Biochemist: A tryptophan on a helix, with lysines close by, marks this site on the ribonuclease P protein component from an uncultured Campylobacter species. The target sequence is: MSTISDAFEFSELYKNANKWHCVGVIIFYLPCDEMKVAFVASKKVGKSVLRNRAKRLLRVVFSSLSDTLSVGKYAFVAKSDFKDLDYLTFKKNVIWGLKKLKCLDPCV

The starting nanobody, numbered sequentially rather than by an antibody scheme, is: EVQLVESGGGLVQAGGSLRLSCVASGITSSGDYAAWYRQPPGNERDWVATINPEFIAYADSVKGRFTVSRDNAKNTLYLQMNSLEPEDTATYYCWDQENDIWGQGTLVTVSS

Structure prediction before any mutation:
């Protein structure tokens, strides 16, 4: 699994990807023949400890689903309301968002 | 165009109850993916509750006191607020998650 780190790749992804607004996170998905991911937390999420926690939780949720995800580029952008969520609620929102983007099997 | 109109806000004493409504109108009527947020005076907009076909969830500060529900026949989202506290004073907004559309808000003031 590669990560998205190039500014051009991020710009292309944000411009062209399918997007779903969850509570706590925005999910971007661009179908393509590469499997890449980014976990983003802006200063709007809070202090660095909270931002790092958001990225860590996103990695855990993504890793648990990676075998069932469609090939493509993903960006998970934590929102300021991330602070309002416990882990289980956060995970439910992420899974539901991936289902809405049709990149996760509903029965998984 | 989808429009969301909140109603049911007002002035209430601490310990009281209110029921907020959010009516969706326009060409899009799915409305299955909705949430309530609130913005206390001078503060950021905070998440309150989410409802979708698979789950319902609440912010810790309102669990056990607030209940979100939906009447699909009326395209109306409800927020039943019980045991209100002065800290619940805020403008309450509904959010259509699918279309990323917000209502104009309804003010709730809870006096001690």
């Amino acid at each position: 699994m590669s990560t998205i780190s190039d500014a051009f790749e991020f710009s292309e992804l944000y411009k062209n990807a399918n997007k779903w607004h969850c509570v706590g996170v925005i999910i971007f998905y661009l179908p393509c023949d590469e499997m890449k991911v980014a976990f983003v937390a802006s200063k709007k999420v809070g202090k660095s400890v909270l931002r790092n926690r958001a990225k860590r939780l996103l990695r855990v949720v993504f890793s648990s689903l990676s075998d069932t995800l469609s090939v493509g580029k993903y960006a998970f952008v934590a929102k300021s309301d991330f602070k309002d969520l416990d882990y289980l609620t956060f995970k439910k929102n992420v899974i539901w968002g991936l289902k809405k983007l049709k990149c996760l099997d509903p029965c998984v | 165009e989808v429009q969301l109109v909140e109603s049911g806000g007002g002035l209430v004493q601490a310990g009281g109850s209110l029921r907020l409504s959010c009516v969706a109108s326009g060409i899009t009527s799915s409305g299955d993916y909705a949430a309530w947020y609130r913005q206390p005076p001078g503060n950021e907009r905070d998440w309150v509750a989410t409802i979708n076909p698979e789950f319902i969830a609440y912010a810790d500060s309102v669990k056990g006191r607030f209940t979100v529900s939906r009447d699909n026949a009326k395209n109306t989202l409800y927020l039943q607020m019980n045991s209100l506290e002065p800290e619940d004073t805020a403008t309450y907004y509904c959010w259509d998650q699918e279309n990323d559309i917000w209502g104009q808000g309804t003010l709730v003031t809870v006096s001690s």

How do they meet?

Structural biologist: All structures and binding outcomes here are computed, not measured. The binder's CDR2 lies against the helix carrying that tryptophan, Trp96, and CDR3 against the target's Trp20–Cys22 strand. CDR1 reaches both, while the framework meets target Val23 and the Asp81–Asp86 stretch.

Biochemist: The first step combines N52K, Q97V and D100P. Binder Asn52 touches target Trp96, Gln97 contacts Trp20 and hydrogen-bonds to the His21 backbone, and Asp100 rests on His21. Keep the variant or drop it?

Structural biologist: Drop it; predicted binding suffers greatly, and no reliable pose emerges. Valine cannot make glutamine's hydrogen bond and proline constrains the backbone, but the blame cannot be divided.

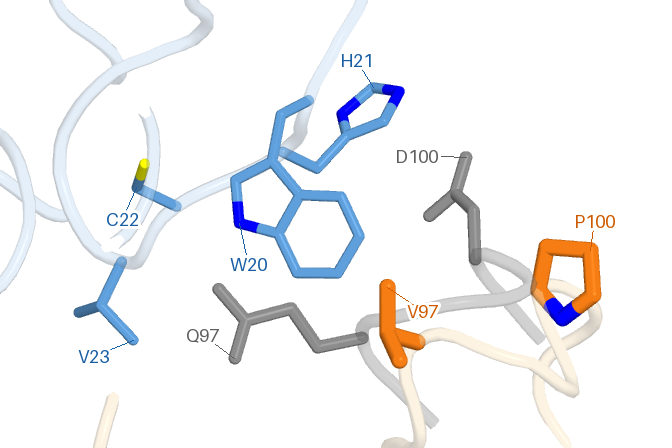
Q97V and D100P laid onto the parent's pose near target Trp20–Val23, with old side chains gray, new ones orange and target residues blue. In every panel, a dashed line is a polar contact in that particular model; the description keeps to bonds found in a majority of the models.

Biochemist: Next are Y33H, T50F and E54G. Tyr33 touches target Trp20, Trp96 and Lys100; Thr50 grazes Val23; Glu54 contacts Trp96 and pairs with Lys99. Is the change favourable?

Structural biologist: No, it is predicted to be unfavourable. His33 keeps the tyrosine's partners and Phe50 reaches target Val23, Thr89 and Asn93, but Gly54 loses its contacts. The missing salt bridge is one possible cause.

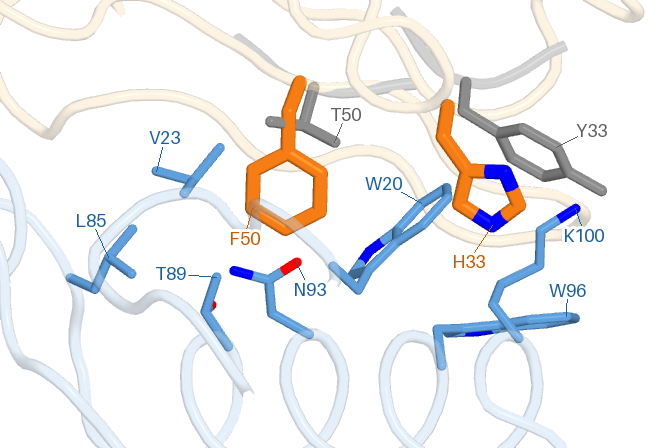
Y33H and T50F with target Trp20, Val23, Asn93, Trp96 and Lys100.

Biochemist: With D100K alone, replacing the aspartate against target His21, is binding tightened or loosened?

Structural biologist: Loosened, by the look of the model. The lysine hardly reaches His21, and binder Glu98 leaves target Trp20. A long, positive side chain seems a poor fit here.

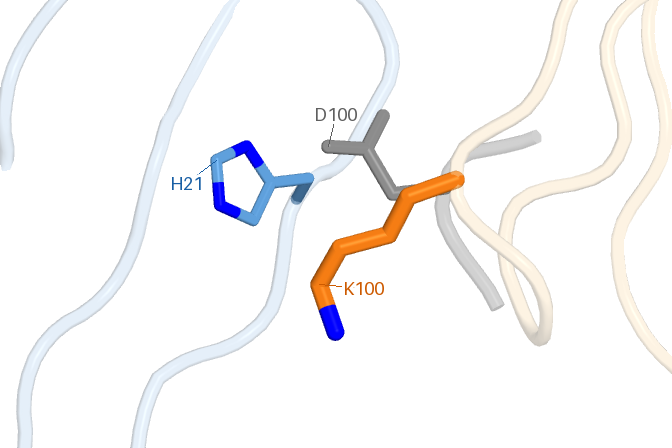
D100K beside target His21.

Biochemist: Any binding benefit from D100G, which removes that side chain from target His21 altogether?

Structural biologist: None; it is a predicted liability. Glycine makes no lasting contact, so both replacements suggest that touching His21 matters.

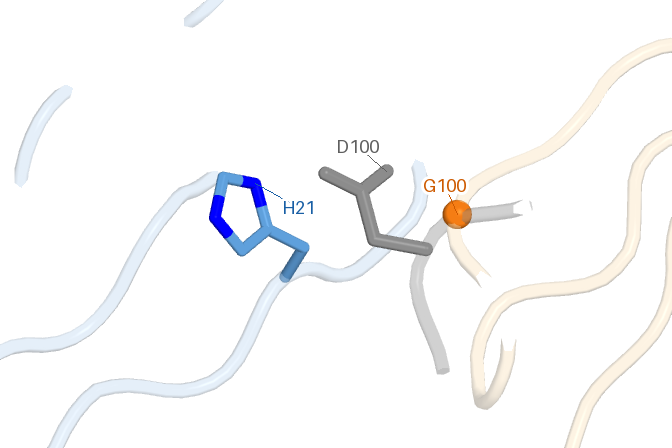
D100G beside target His21.

Biochemist: Ser30, in CDR1, has no stable contact with the target. Is binding enhanced by S30N?

Structural biologist: Yes, enhanced in the prediction, so S30N joins the parent sequence. Asn30 also stays clear of the target, and the contacts don't explain the gain.

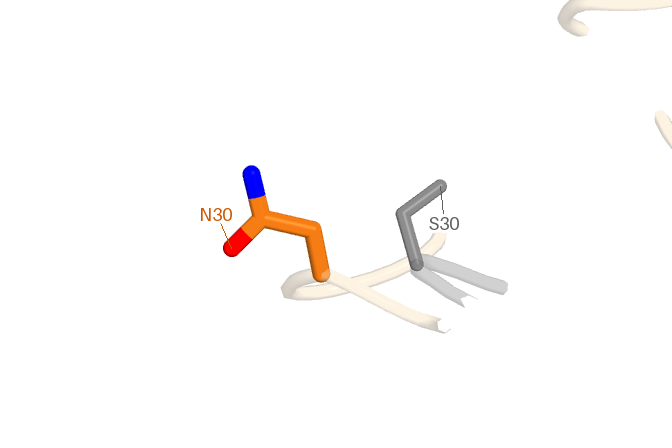
S30N, with no target residue close enough to draw.

Biochemist: In this parent, CDR2's Phe55 lies against target Lys92, Asn93 and Trp96. Would you keep F55A or drop it?

Structural biologist: Drop it; modelled binding falls sharply, with no dependable pose. A methyl group probably cannot replace a ring spread across the helix surface.

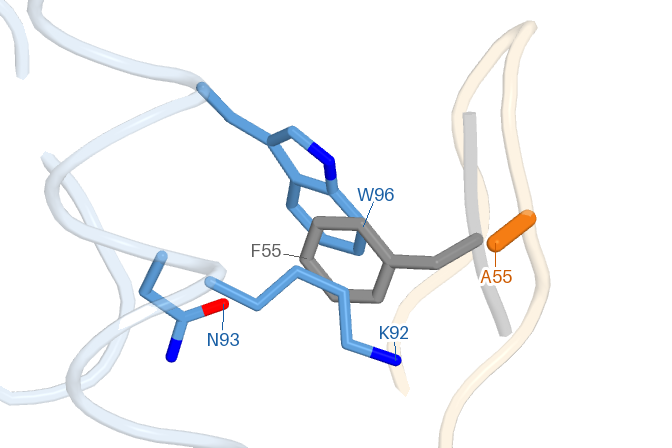
F55A with target Lys92, Asn93 and Trp96.

Biochemist: Now T50I, F55L and A57P. Besides that ring, they replace light touches from Thr50 on target Val23 and Ala57 on Thr89. Favourable?

Structural biologist: No, strongly unfavourable by prediction. Ile50 and Pro57 sit more firmly on those partners, but Leu55 retains only Lys92, and binder Tyr33 leaves Trp20 and Lys100. Losing the ring may contribute, though nothing here isolates it.

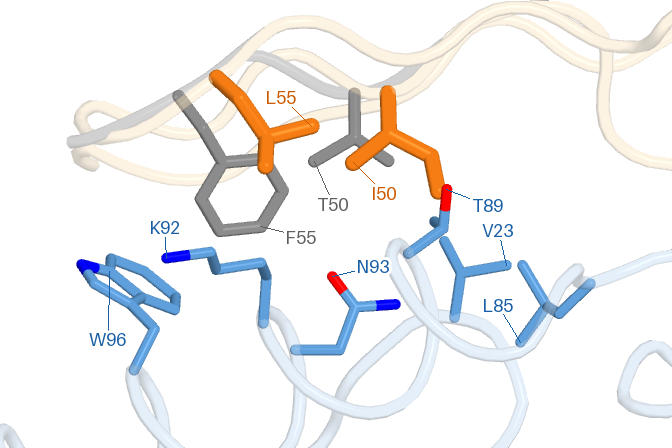
F55L and T50I with target Val23, Lys92, Asn93 and Trp96.

Biochemist: T50S, F55Q and Q97Y alter the residues facing target Val23, the Trp96 helix and the Trp20–His21 pair, respectively. Tightened or loosened?

Structural biologist: Much loosened, the prediction says, and the binder finds no convincing placement. Disturbing both helix and strand contacts may be too much.

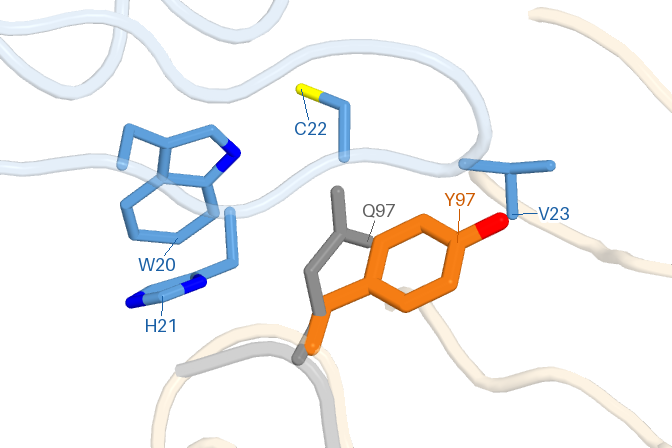
Q97Y near target Trp20, His21, Cys22 and Val23.

Biochemist: Tyr33 in the parent touches target Trp20 and Trp96 and hydrogen-bonds to Lys100. Any benefit from Y33F?

Structural biologist: No predicted benefit, no harm, so the parent stays. Phe33 holds no consistent contact and binder Phe55 leaves Trp96, while binder Asp32 gains a salt bridge to Lys100. The tyrosine's contacts appear dispensable.

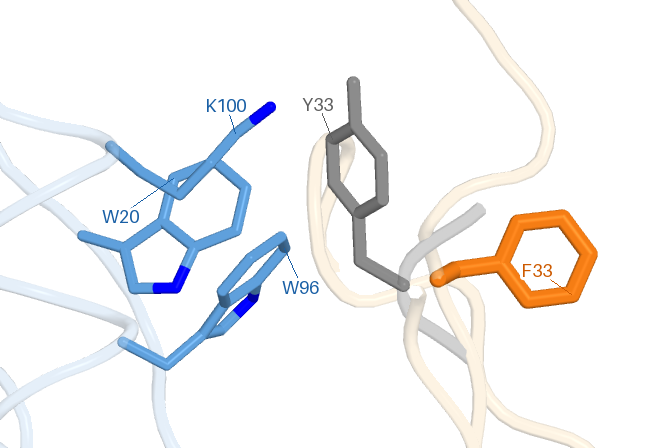
Y33F with target Trp20, Trp96 and Lys100.

Biochemist: Glu98, in CDR3, rests on target Trp20. Is binding enhanced by E98D?

Structural biologist: No, essentially unaltered in the model, and we retain glutamate. The shorter acid still reaches Trp20, so either length seems to serve.

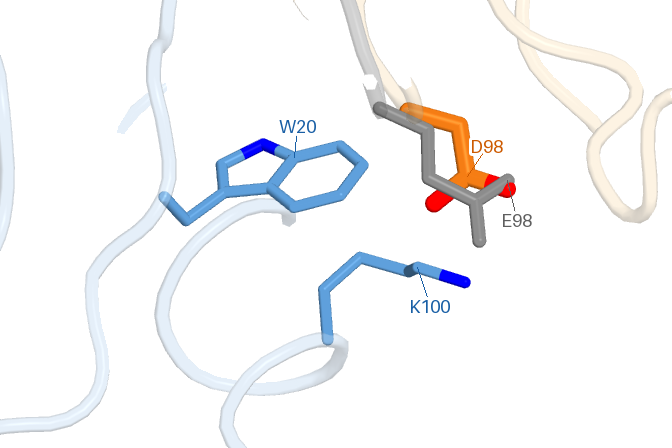
E98D with target Trp20 and Lys100.

Biochemist: The next step is Y33A, N52V and D100T. Tyr33 meets target Trp20, Trp96 and Lys100, Asn52 meets Trp96, and Asp100 meets His21. Keep or drop?

Structural biologist: Drop it; expected binding suffers badly, with no trustworthy pose. Branched side chains may fit poorly at 52 or 100, but the three effects are inseparable.

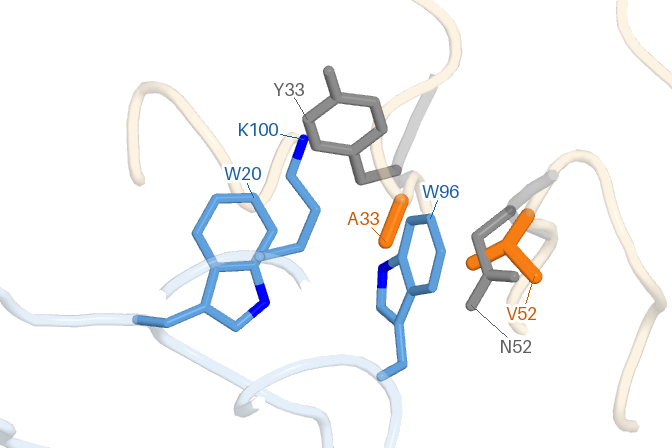
Y33A and N52V laid onto the parent's pose near target Trp20, Trp96 and Lys100.

Biochemist: Is Y33G alone favourable, taking the whole side chain away from target Trp20, Trp96 and Lys100?

Structural biologist: Yes, it is predicted to be favourable, and it enters the parent sequence. Gly33 just brushes Trp96, binder Phe55 loses that tryptophan, and binder Asp32 pairs with Lys100. Those last two shifts also occur with Y33F, so the salt bridge alone cannot explain the gain. Glycine may let the loop settle more comfortably.

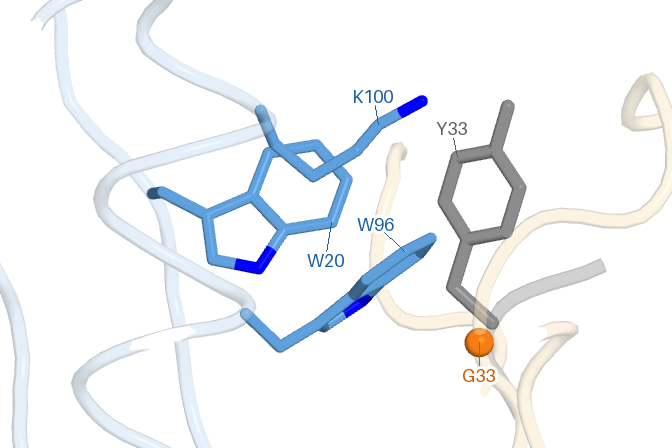
Y33G with target Trp20, Trp96 and Lys100.

Biochemist: Back to Asp100, against target His21. With D100N, is binding tightened or loosened?

Structural biologist: Seemingly neither, as computed, so aspartate stays. Asparagine keeps the contact and adds a hydrogen bond to His21. Set beside lysine and glycine, this suggests that a compact polar shape matters more than negative charge.

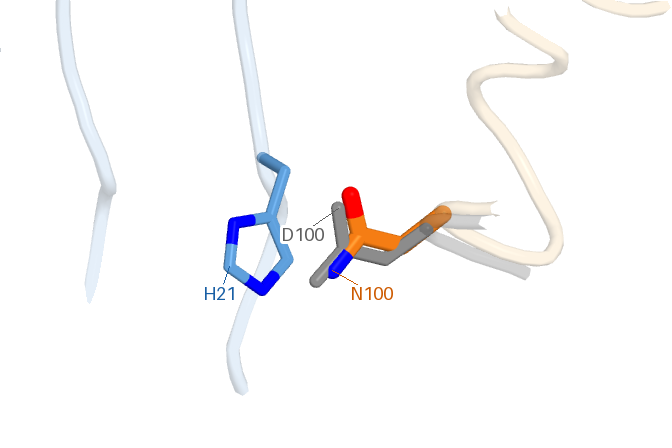
D100N beside target His21.

Biochemist: Any benefit from N52W, E54F and E98W? Asn52 and Glu54 touch target Trp96, Glu54 also pairs with Lys99, and Glu98 touches Trp20.

Structural biologist: None; together they are a severe predicted liability, leaving no credible pose. Three large rings may crowd the interface, and two acids are removed from beside a lysine-rich surface.

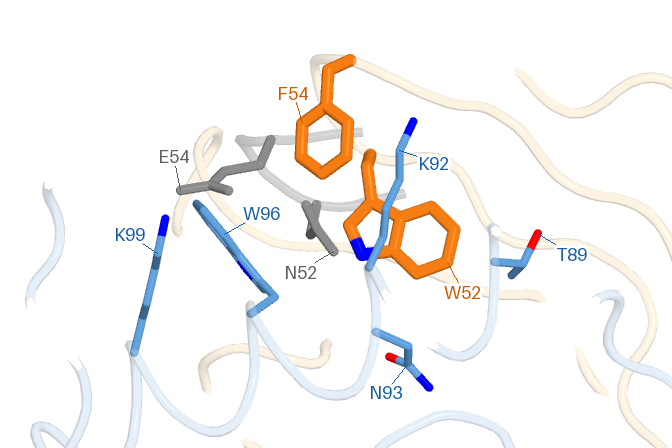
N52W and E54F with target Lys92, Asn93, Trp96 and Lys99.

Biochemist: Consider S29A, P53D and Q97N. Ser29 makes no regular contact, Pro53 now rests on target Trp96, and Gln97 touches Trp20 and His21, bonding to the latter's backbone. Is binding enhanced?

Structural biologist: Yes, enhanced in the prediction, and all three are carried forward. Asp53 hydrogen-bonds to Trp96 and forms a salt bridge with Lys100. Asn97 preserves the backbone bond and touches Trp96, binder Phe55 regains that tryptophan, and binder Glu44 meets Lys83. Ala29 stays out of contact. The new polar pairings plausibly help, but no substitution can take sole credit.

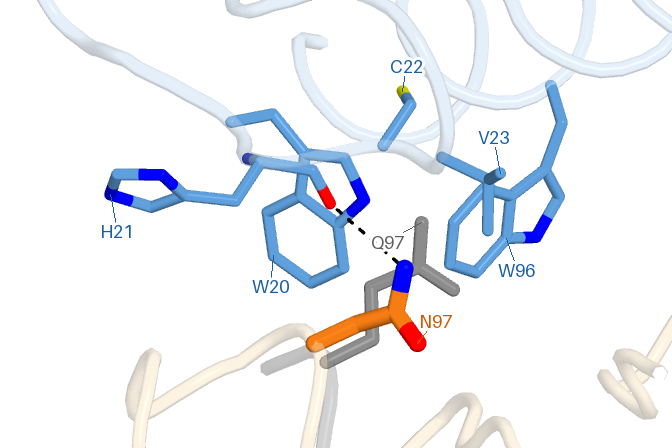
Q97N with target Trp20–Val23 and Trp96.

Biochemist: Phe55 again spans target Lys92, Asn93 and Trp96. Would you keep F55S?

Structural biologist: Drop it; predicted binding suffers heavily. Serine holds none of those contacts steadily. Like alanine, it is probably too small to cover the patch.

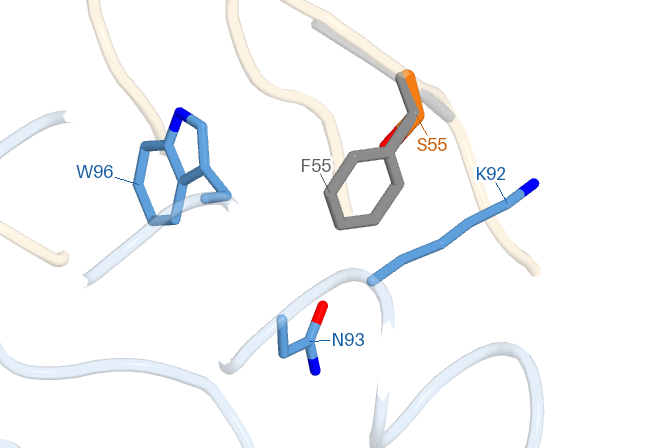
F55S with target Lys92, Asn93 and Trp96.

Biochemist: And F55E, which puts an acid where the ring meets those same residues: is that favourable?

Structural biologist: No, very unfavourable in the model. Glu55 forms a salt bridge with target Lys92 but misses Asn93 and Trp96. A charge pair apparently cannot replace broad aromatic packing.

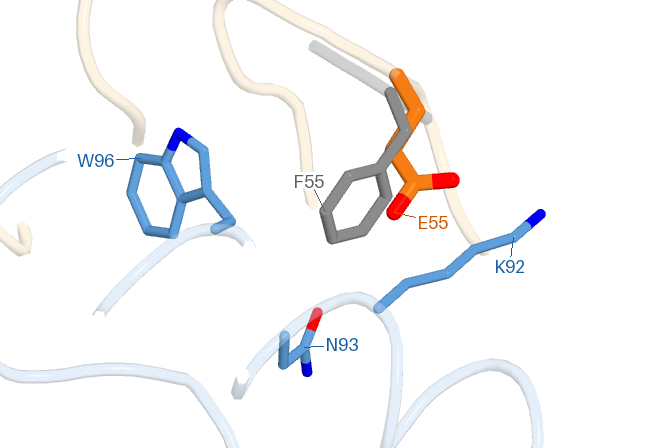
F55E with target Lys92, Asn93 and Trp96.

Biochemist: Which design is best overall?

Structural biologist: The one carrying S29A, S30N, Y33G, P53D and Q97N, predicted to bind far better than the start, with a confidently modelled interface. Its sequence is: EVQLVESGGGLVQAGGSLRLSCVASGITANGDGAAWYRQPPGNERDWVATINDEFIAYADSVKGRFTVSRDNAKNTLYLQMNSLEPEDTATYYCWDNENDIWGQGTLVTVSS

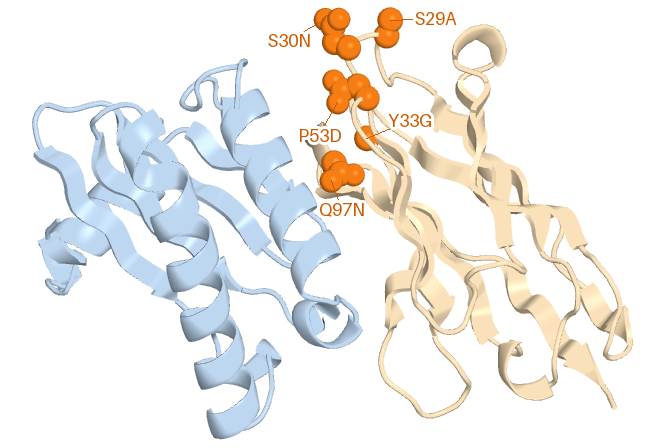
The final complex, with the target pale blue, the binder pale orange and side chains that differ from the start as orange spheres.

Biochemist: So what does this target want from a binder?

Structural biologist: The predictions most clearly favour phenylalanine at binder position 55, covering target Lys92, Asn93 and Trp96. Around it, the best model places Asn52 on Trp96 and uses acids at 32, 53 and 54 to meet Lys100 and Lys99. Glycine is preferred to tyrosine or phenylalanine at 33.

Along the target strand, the models favour an amide at 97 bonding to the His21 backbone, accept either acid at 98 against Trp20, and prefer aspartate or asparagine at 100 against His21. Binder Trp95 covers His21 and Cys22. In the framework, Tyr37 bonds to target Asp81, Asp46 pairs with Lys83, and Trp47 packs against Val23, Asp84 and Leu85, though none of these four is varied here.

The predictions argue against small or acidic residues at 55, lysine or glycine at 100, and loading 52, 54 and 98 with large rings all at once.